Fitting an antibody to an acidic patch on a GmrSD domain

An aspartate on a protein surface is comfortably surrounded by water, and a binder that covers it must offer hydrogen bonds or positive charge in exchange. This site, on a GmrSD restriction endonuclease C-terminal domain-containing protein from Alistipes putredinis, poses that problem with several aspartates set among tyrosines and amides.

Target sequence: MEKLHSPSVTSIYNDLQIEHIYLNTPKNGSIPLEFLSEEEYYSYVYRLGNVTLIESMINQAVNNYNDLSTDQWFYDKQSEYGKSSVCLTKLLDSKFYIGVNTALNRFKNDFQYNFTGWNKSSVEARQKILLELVFDTWRINDLRLDRVK

Starting antibody Fv: VH: DVQLQESGPSLVKPSQTLSLTCSVTGDSISGKYWSWIRKFPGNRLEYMGYVRINGNAYYNPSLKSRISITRDTSKNQYYLDLNSVTTEDTATYYCANANLQYWGQGTLVTVSA VL: DIVLTQSPATLSVTPGNSVSLSCRASQSVNNSLHWYQQKSHESPRLLIKYASKLHSGIPSRFSGSGSGTDFTLSINSVETEDFGMYFCQQGYGRHLTFGGGTKLEIK

Residues are numbered sequentially along each chain. Binder residues are marked heavy-chain or light-chain, and the rest are the target's. Each mutant is built on and compared with the template, the best design so far. Every structure and effect on binding here comes from computation, not experiment.

1. What does light-chain S32->R do in CDR-L1, where serine hydrogen-bonds to D71? The modelled interface improves, and this mutant becomes the template. Arginine forms a salt bridge with D71 and reaches the W118 backbone, while light-chain H34 gains a hydrogen bond to D71. Positive charge probably suits this carboxylate better than a hydroxyl does.

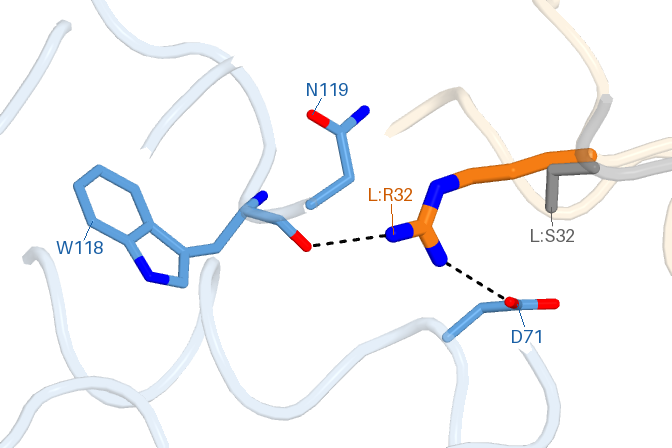
Light-chain S32->R near D71 and W118, with the old side chain gray, the new one orange and target residues blue. In every panel, a dashed line is a polar contact in that particular model; some don't hold up in repeat predictions, and the text doesn't count them.

2. How do heavy-chain Y33->M and I53->Y fare? The CDR-H1 tyrosine lies against Y65, D67, T70 and D76 and hydrogen-bonds to D76, while the CDR-H2 isoleucine rests on N64 and N66. The pair is computed to be strongly unfavorable. No reliable binding geometry emerges, and either edit could be responsible.

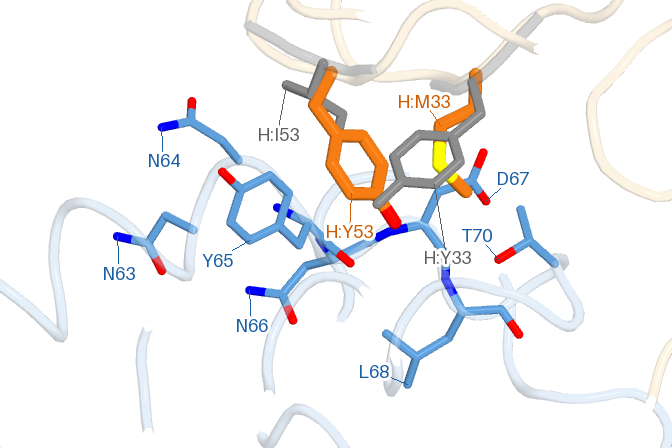
Heavy-chain Y33->M and I53->Y, overlaid on the template's pose near N64, Y65 and D67.

3. What about light-chain Y92->G and G93->E in CDR-L3? The tyrosine hydrogen-bonds to T116 and, through its backbone, to Y75; the glycine grazes Q72 and Y75. The pair is predicted to boost binding and joins the template. The backbone bond from position 92 survives, the glutamate stays peripheral, and heavy-chain Y47 gains a hydrogen bond to Q72. Bonds to T116 and W118 are among those lost, so contacts alone hardly explain the gain.

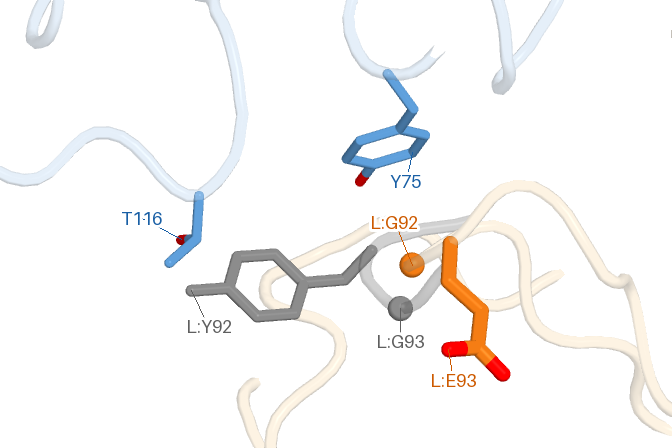
Light-chain Y92->G and G93->E beside Y75 and T116.

4. What happens with heavy-chain Y33->S and I53->S plus light-chain G92->F? These positions meet the stretch from N64 to D76, the glycine through a backbone bond to Y75. The modelled interface deteriorates severely, and the antibody cannot be placed with confidence. Serines may leave gaps, or phenylalanine may crowd its loop.

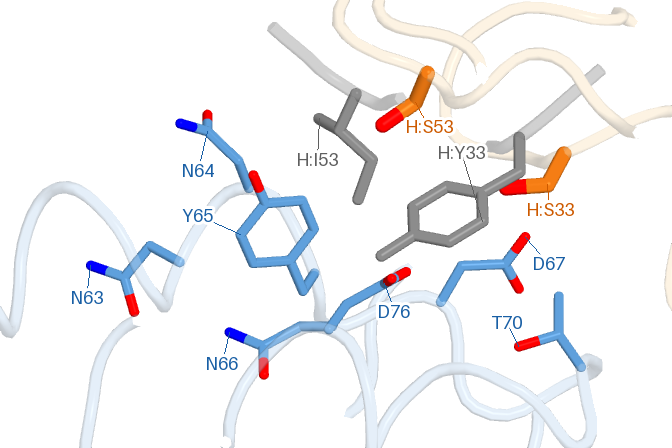
Heavy-chain Y33->S and I53->S near N64, Y65, D67 and D76.

5. Where do light-chain Y50->F, Q89->N and G91->H lead? The CDR-L2 tyrosine rests on L33, and the other two, in CDR-L3, skim D71. Together they are predicted to diminish binding. Phenylalanine keeps L33 and histidine presses on D71, but the bonds from light-chain H34 to D71 and heavy-chain Y47 to Q72 vanish. The added bulk may disturb that network.

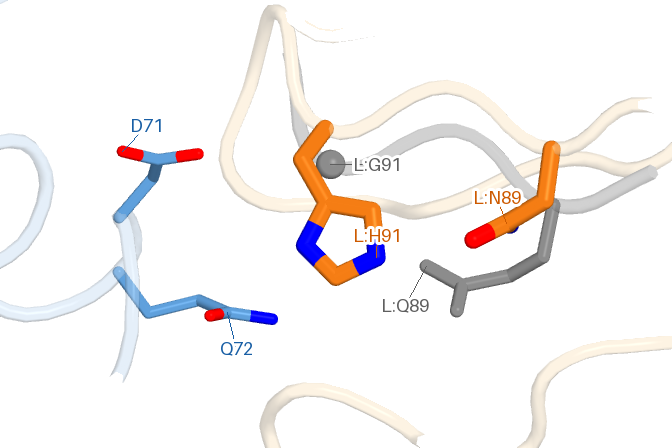
Light-chain G91->H and Q89->N beside D71 and Q72.

6. How does the site take light-chain K53->I and R94->Y? The CDR-L2 lysine leans on L33, while the CDR-L3 arginine lies against Y75 and forms a salt bridge with D76. The pair is computed to be unfavorable. Isoleucine leaves L33, and tyrosine offers D76 only a neutral hydrogen bond. Lost positive charge is a plausible cause, though both edits remove it.

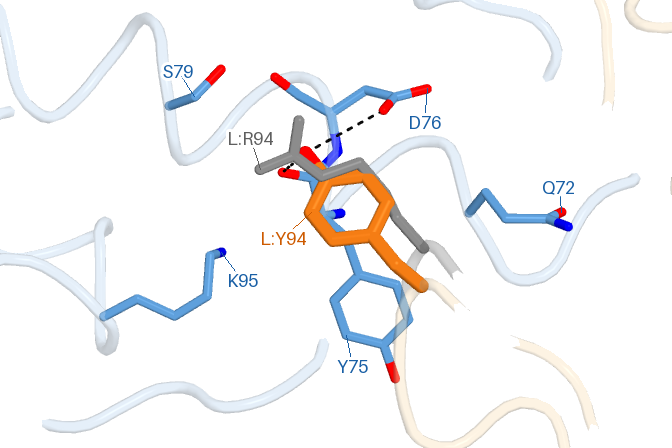
Light-chain R94->Y near Q72, Y75 and D76.

7. What follows from light-chain N30->D, which brushes T116, and Y50->A, which sits on L33? Predicted binding is essentially unchanged, and the template stays. Alanine loses touch with the target, but light-chain K49 settles against L33, perhaps standing in for the ring.

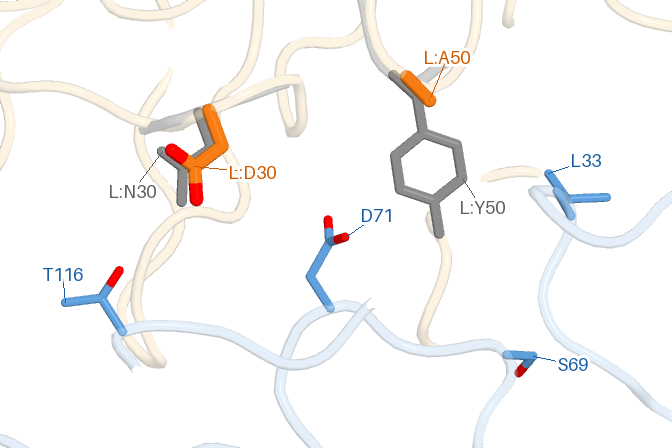
Light-chain Y50->A and N30->D near L33, D71 and T116.

8. What does heavy-chain Y33->S do alone, replacing the ring that spans Y65, D67, T70 and D76? It is predicted to diminish binding sharply. Serine keeps the backbone bond to D67 and adds one from its hydroxyl, but gives up the packing and cannot reach D76. The tyrosine apparently supplies both a broad surface and a distant hydrogen bond.

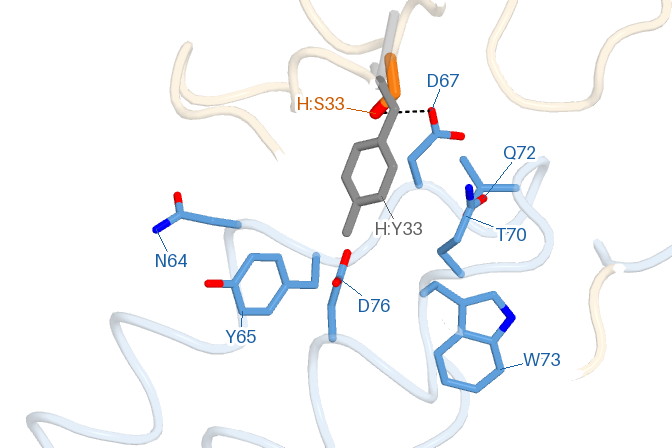
Heavy-chain Y33->S among Y65, D67, T70 and D76.

9. How about heavy-chain K32->I and N54->F with light-chain E93->Q? The lysine touches N28 and D67, the asparagine meets N64, and the glutamate skirts Q72 and Y75. The modelled interface deteriorates. Phenylalanine spreads over N63 and N64, but heavy-chain Y33 stops packing on D76 and light-chain R94 loses its backbone bond to Q72. No single edit or contact clearly accounts for the decline.

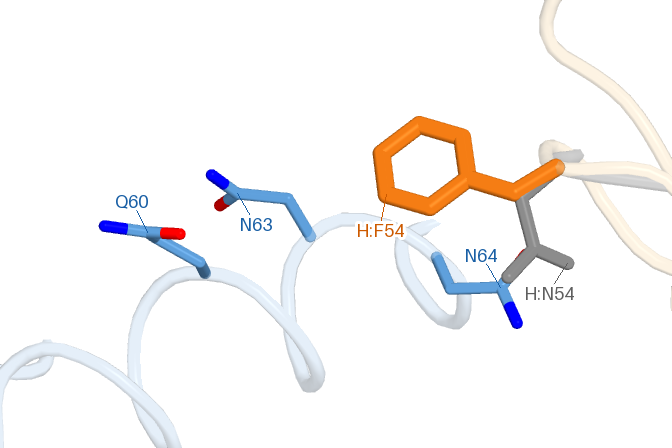
Heavy-chain N54->F beside Q60, N63 and N64.

10. What is the effect of heavy-chain K32->A, at the lysine touching N28 and D67? The edit is computed to be about neutral and is not kept. Alanine only grazes D67, suggesting that the lysine, which formed no salt bridge, contributes little.

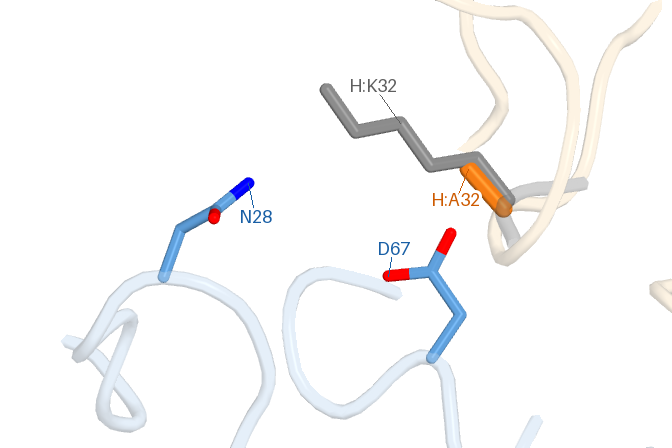
Heavy-chain K32->A near N28 and D67.

11. And if heavy-chain K32->A is paired with A98->S, at a CDR-H3 alanine resting on T70? The modelled interface holds roughly level, leaving the template as it is. Serine hydrogen-bonds to D67, perhaps gaining about as much as it costs to displace water.

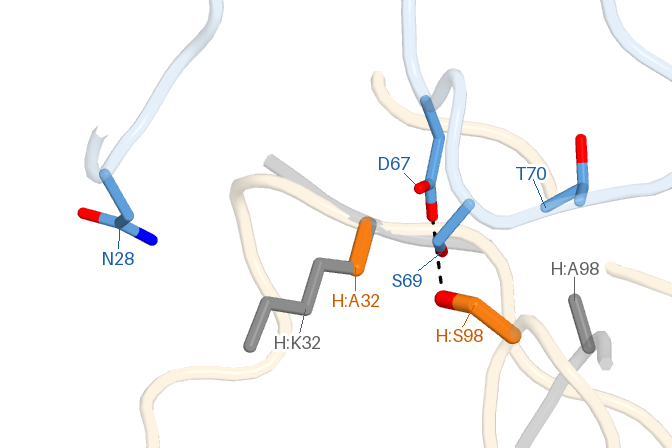
Heavy-chain A98->S and K32->A near N28, D67 and T70.

12. What comes of light-chain Y50->D and K53->R, both at residues touching L33? Predicted binding hardly moves, so neither is retained. Arginine lies along L33 and bonds to its backbone, and light-chain R32 and H34 close in on D71. The new aspartate also sits near D71, where repulsion may cancel those gains.

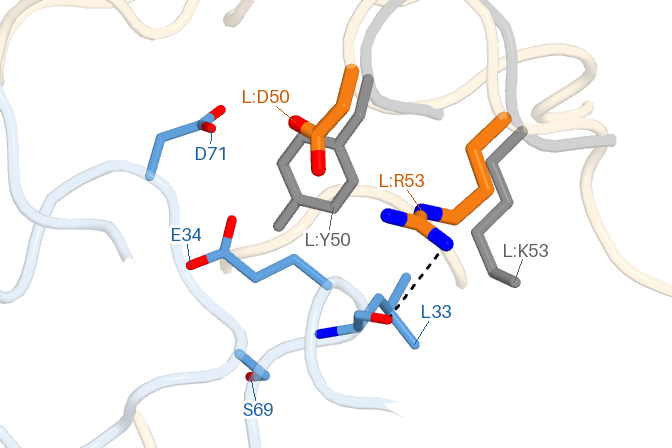
Light-chain K53->R and Y50->D near L33, E34 and D71.

13. How do heavy-chain Y50->H and R52->K behave in CDR-H2? The tyrosine contacts Q72 and hydrogen-bonds to D76; the arginine lies on Y65 and forms a salt bridge with D76. These edits are computed to be highly unfavorable. Lysine keeps the salt bridge, but histidine misses D76, and heavy-chain Y47 and light-chain L96 lose Q72. The missing tyrosine hydroxyl is a likely culprit, though lysine may share the blame.

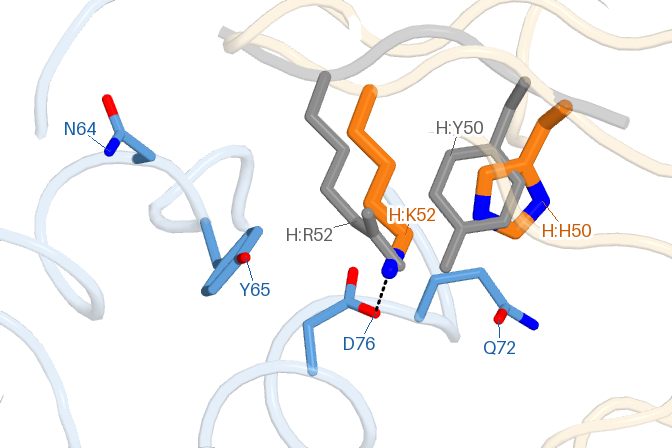
Heavy-chain R52->K and Y50->H around Y65, Q72 and D76.

14. What about heavy-chain Y33->N, at the ring between Y65 and D76, with light-chain G91->P, at the glycine skimming D71 and Y75? The modelled interface deteriorates drastically, leaving no trustworthy complex. Asparagine probably lacks the tyrosine's reach, and proline may distort CDR-L3.

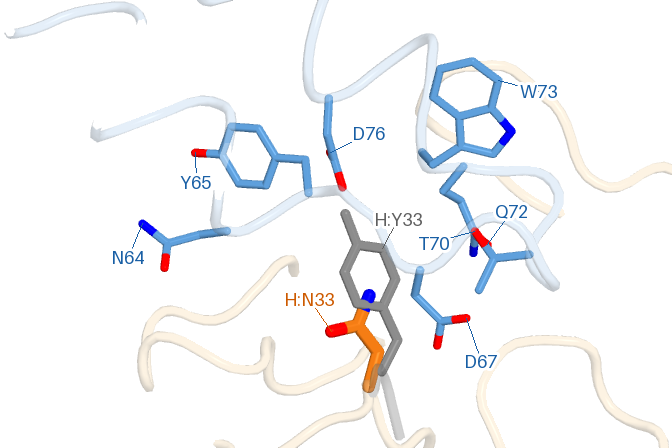
Heavy-chain Y33->N, overlaid on the template's pose near Y65, D67 and D76.

15. What do heavy-chain Y33->F and I53->Y do, at the residues contacting D76 and N64 respectively? They are predicted to diminish binding greatly, and the docking becomes uncertain. Phenylalanine keeps the ring but has no hydroxyl for D76. That may matter, although the bulkier residue at 53 could also be responsible.

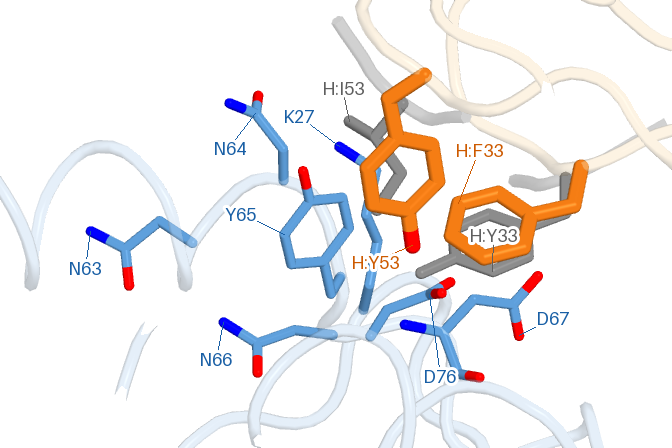
Heavy-chain Y33->F and I53->Y near N64, N66, D67 and D76.

16. What happens when heavy-chain A98->S, beside T70, is combined with light-chain Y50->D and K53->R, beside L33? The modelled interface improves, and all three enter the template. Serine bonds to D67 and arginine to the L33 backbone, while the aspartate again lies near D71. These contacts also appeared in neutral mutants, so small benefits may be adding up.

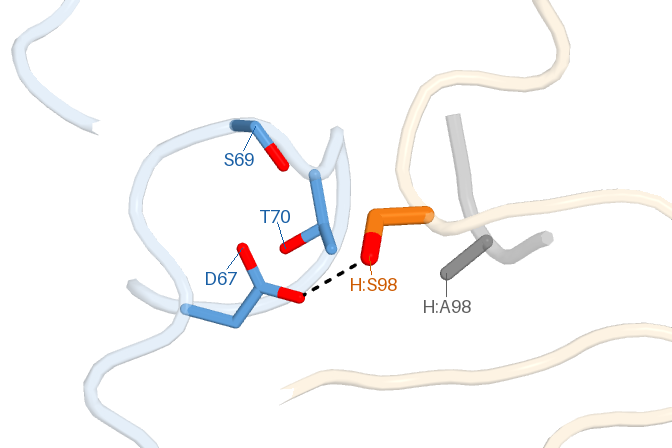
Heavy-chain A98->S beside D67, S69 and T70.

17. How do heavy-chain Y50->M and I53->D fare with light-chain G92->N? The tyrosine bonds to D76, the isoleucine covers N64, N66 and D67, and the glycine's backbone bonds to Y75. The combination is computed to be very unfavorable, with no dependable binding mode. Methionine cannot replace the hydroxyl, and aspartate may repel D67, but neither explanation is tested alone.

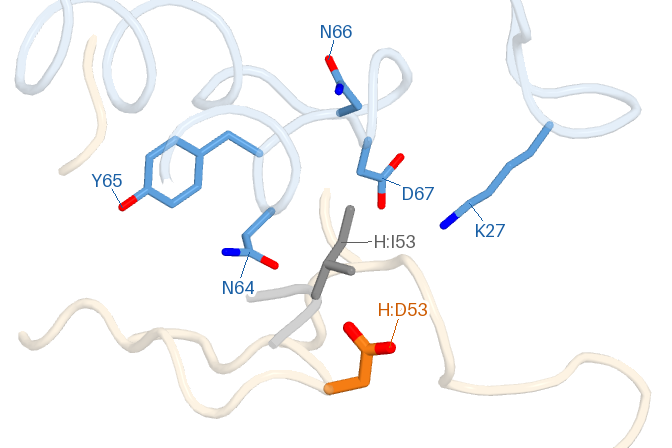
Heavy-chain I53->D, overlaid on the template's pose near N64, N66 and D67.

The best design is mutant 16, predicted to bind far better than the start, with a confidently modelled interface. It carries heavy-chain A98->S and light-chain S32->R, Y50->D, K53->R, Y92->G and G93->E.

Final sequence: VH: DVQLQESGPSLVKPSQTLSLTCSVTGDSISGKYWSWIRKFPGNRLEYMGYVRINGNAYYNPSLKSRISITRDTSKNQYYLDLNSVTTEDTATYYCANSNLQYWGQGTLVTVSA VL: DIVLTQSPATLSVTPGNSVSLSCRASQSVNNRLHWYQQKSHESPRLLIKDASRLHSGIPSRFSGSGSGTDFTLSINSVETEDFGMYFCQQGGERHLTFGGGTKLEIK

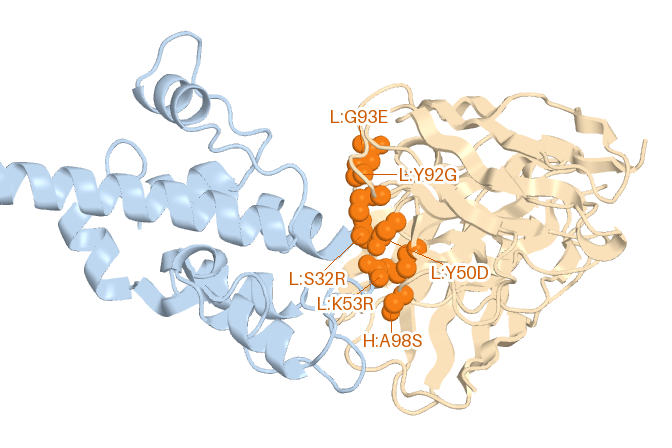
The final complex, with the target pale blue, the binder pale orange and side chains that differ from the start as orange spheres.

The predictions favor surrounding this target's aspartates with donors and positive charge. D76 takes hydroxyls from heavy-chain Y33 and Y50 and salt bridges from heavy-chain R52 and light-chain R94. D71 takes an arginine at light-chain 32, supported by light-chain H34 and Q89. The clearest single-edit evidence is for that arginine and for the tyrosine at heavy-chain 33.

With less certainty, they favor isoleucine at heavy-chain 53, glycine at light-chain 91 and 92, and serine at heavy-chain 98 together with aspartate and arginine at light-chain 50 and 53. Heavy-chain 32 and light-chain 30 and 50 appear tolerant. They argue against shortening or neutralizing D76's partners and against disturbing the contacts around Q72, even when new contacts appear elsewhere.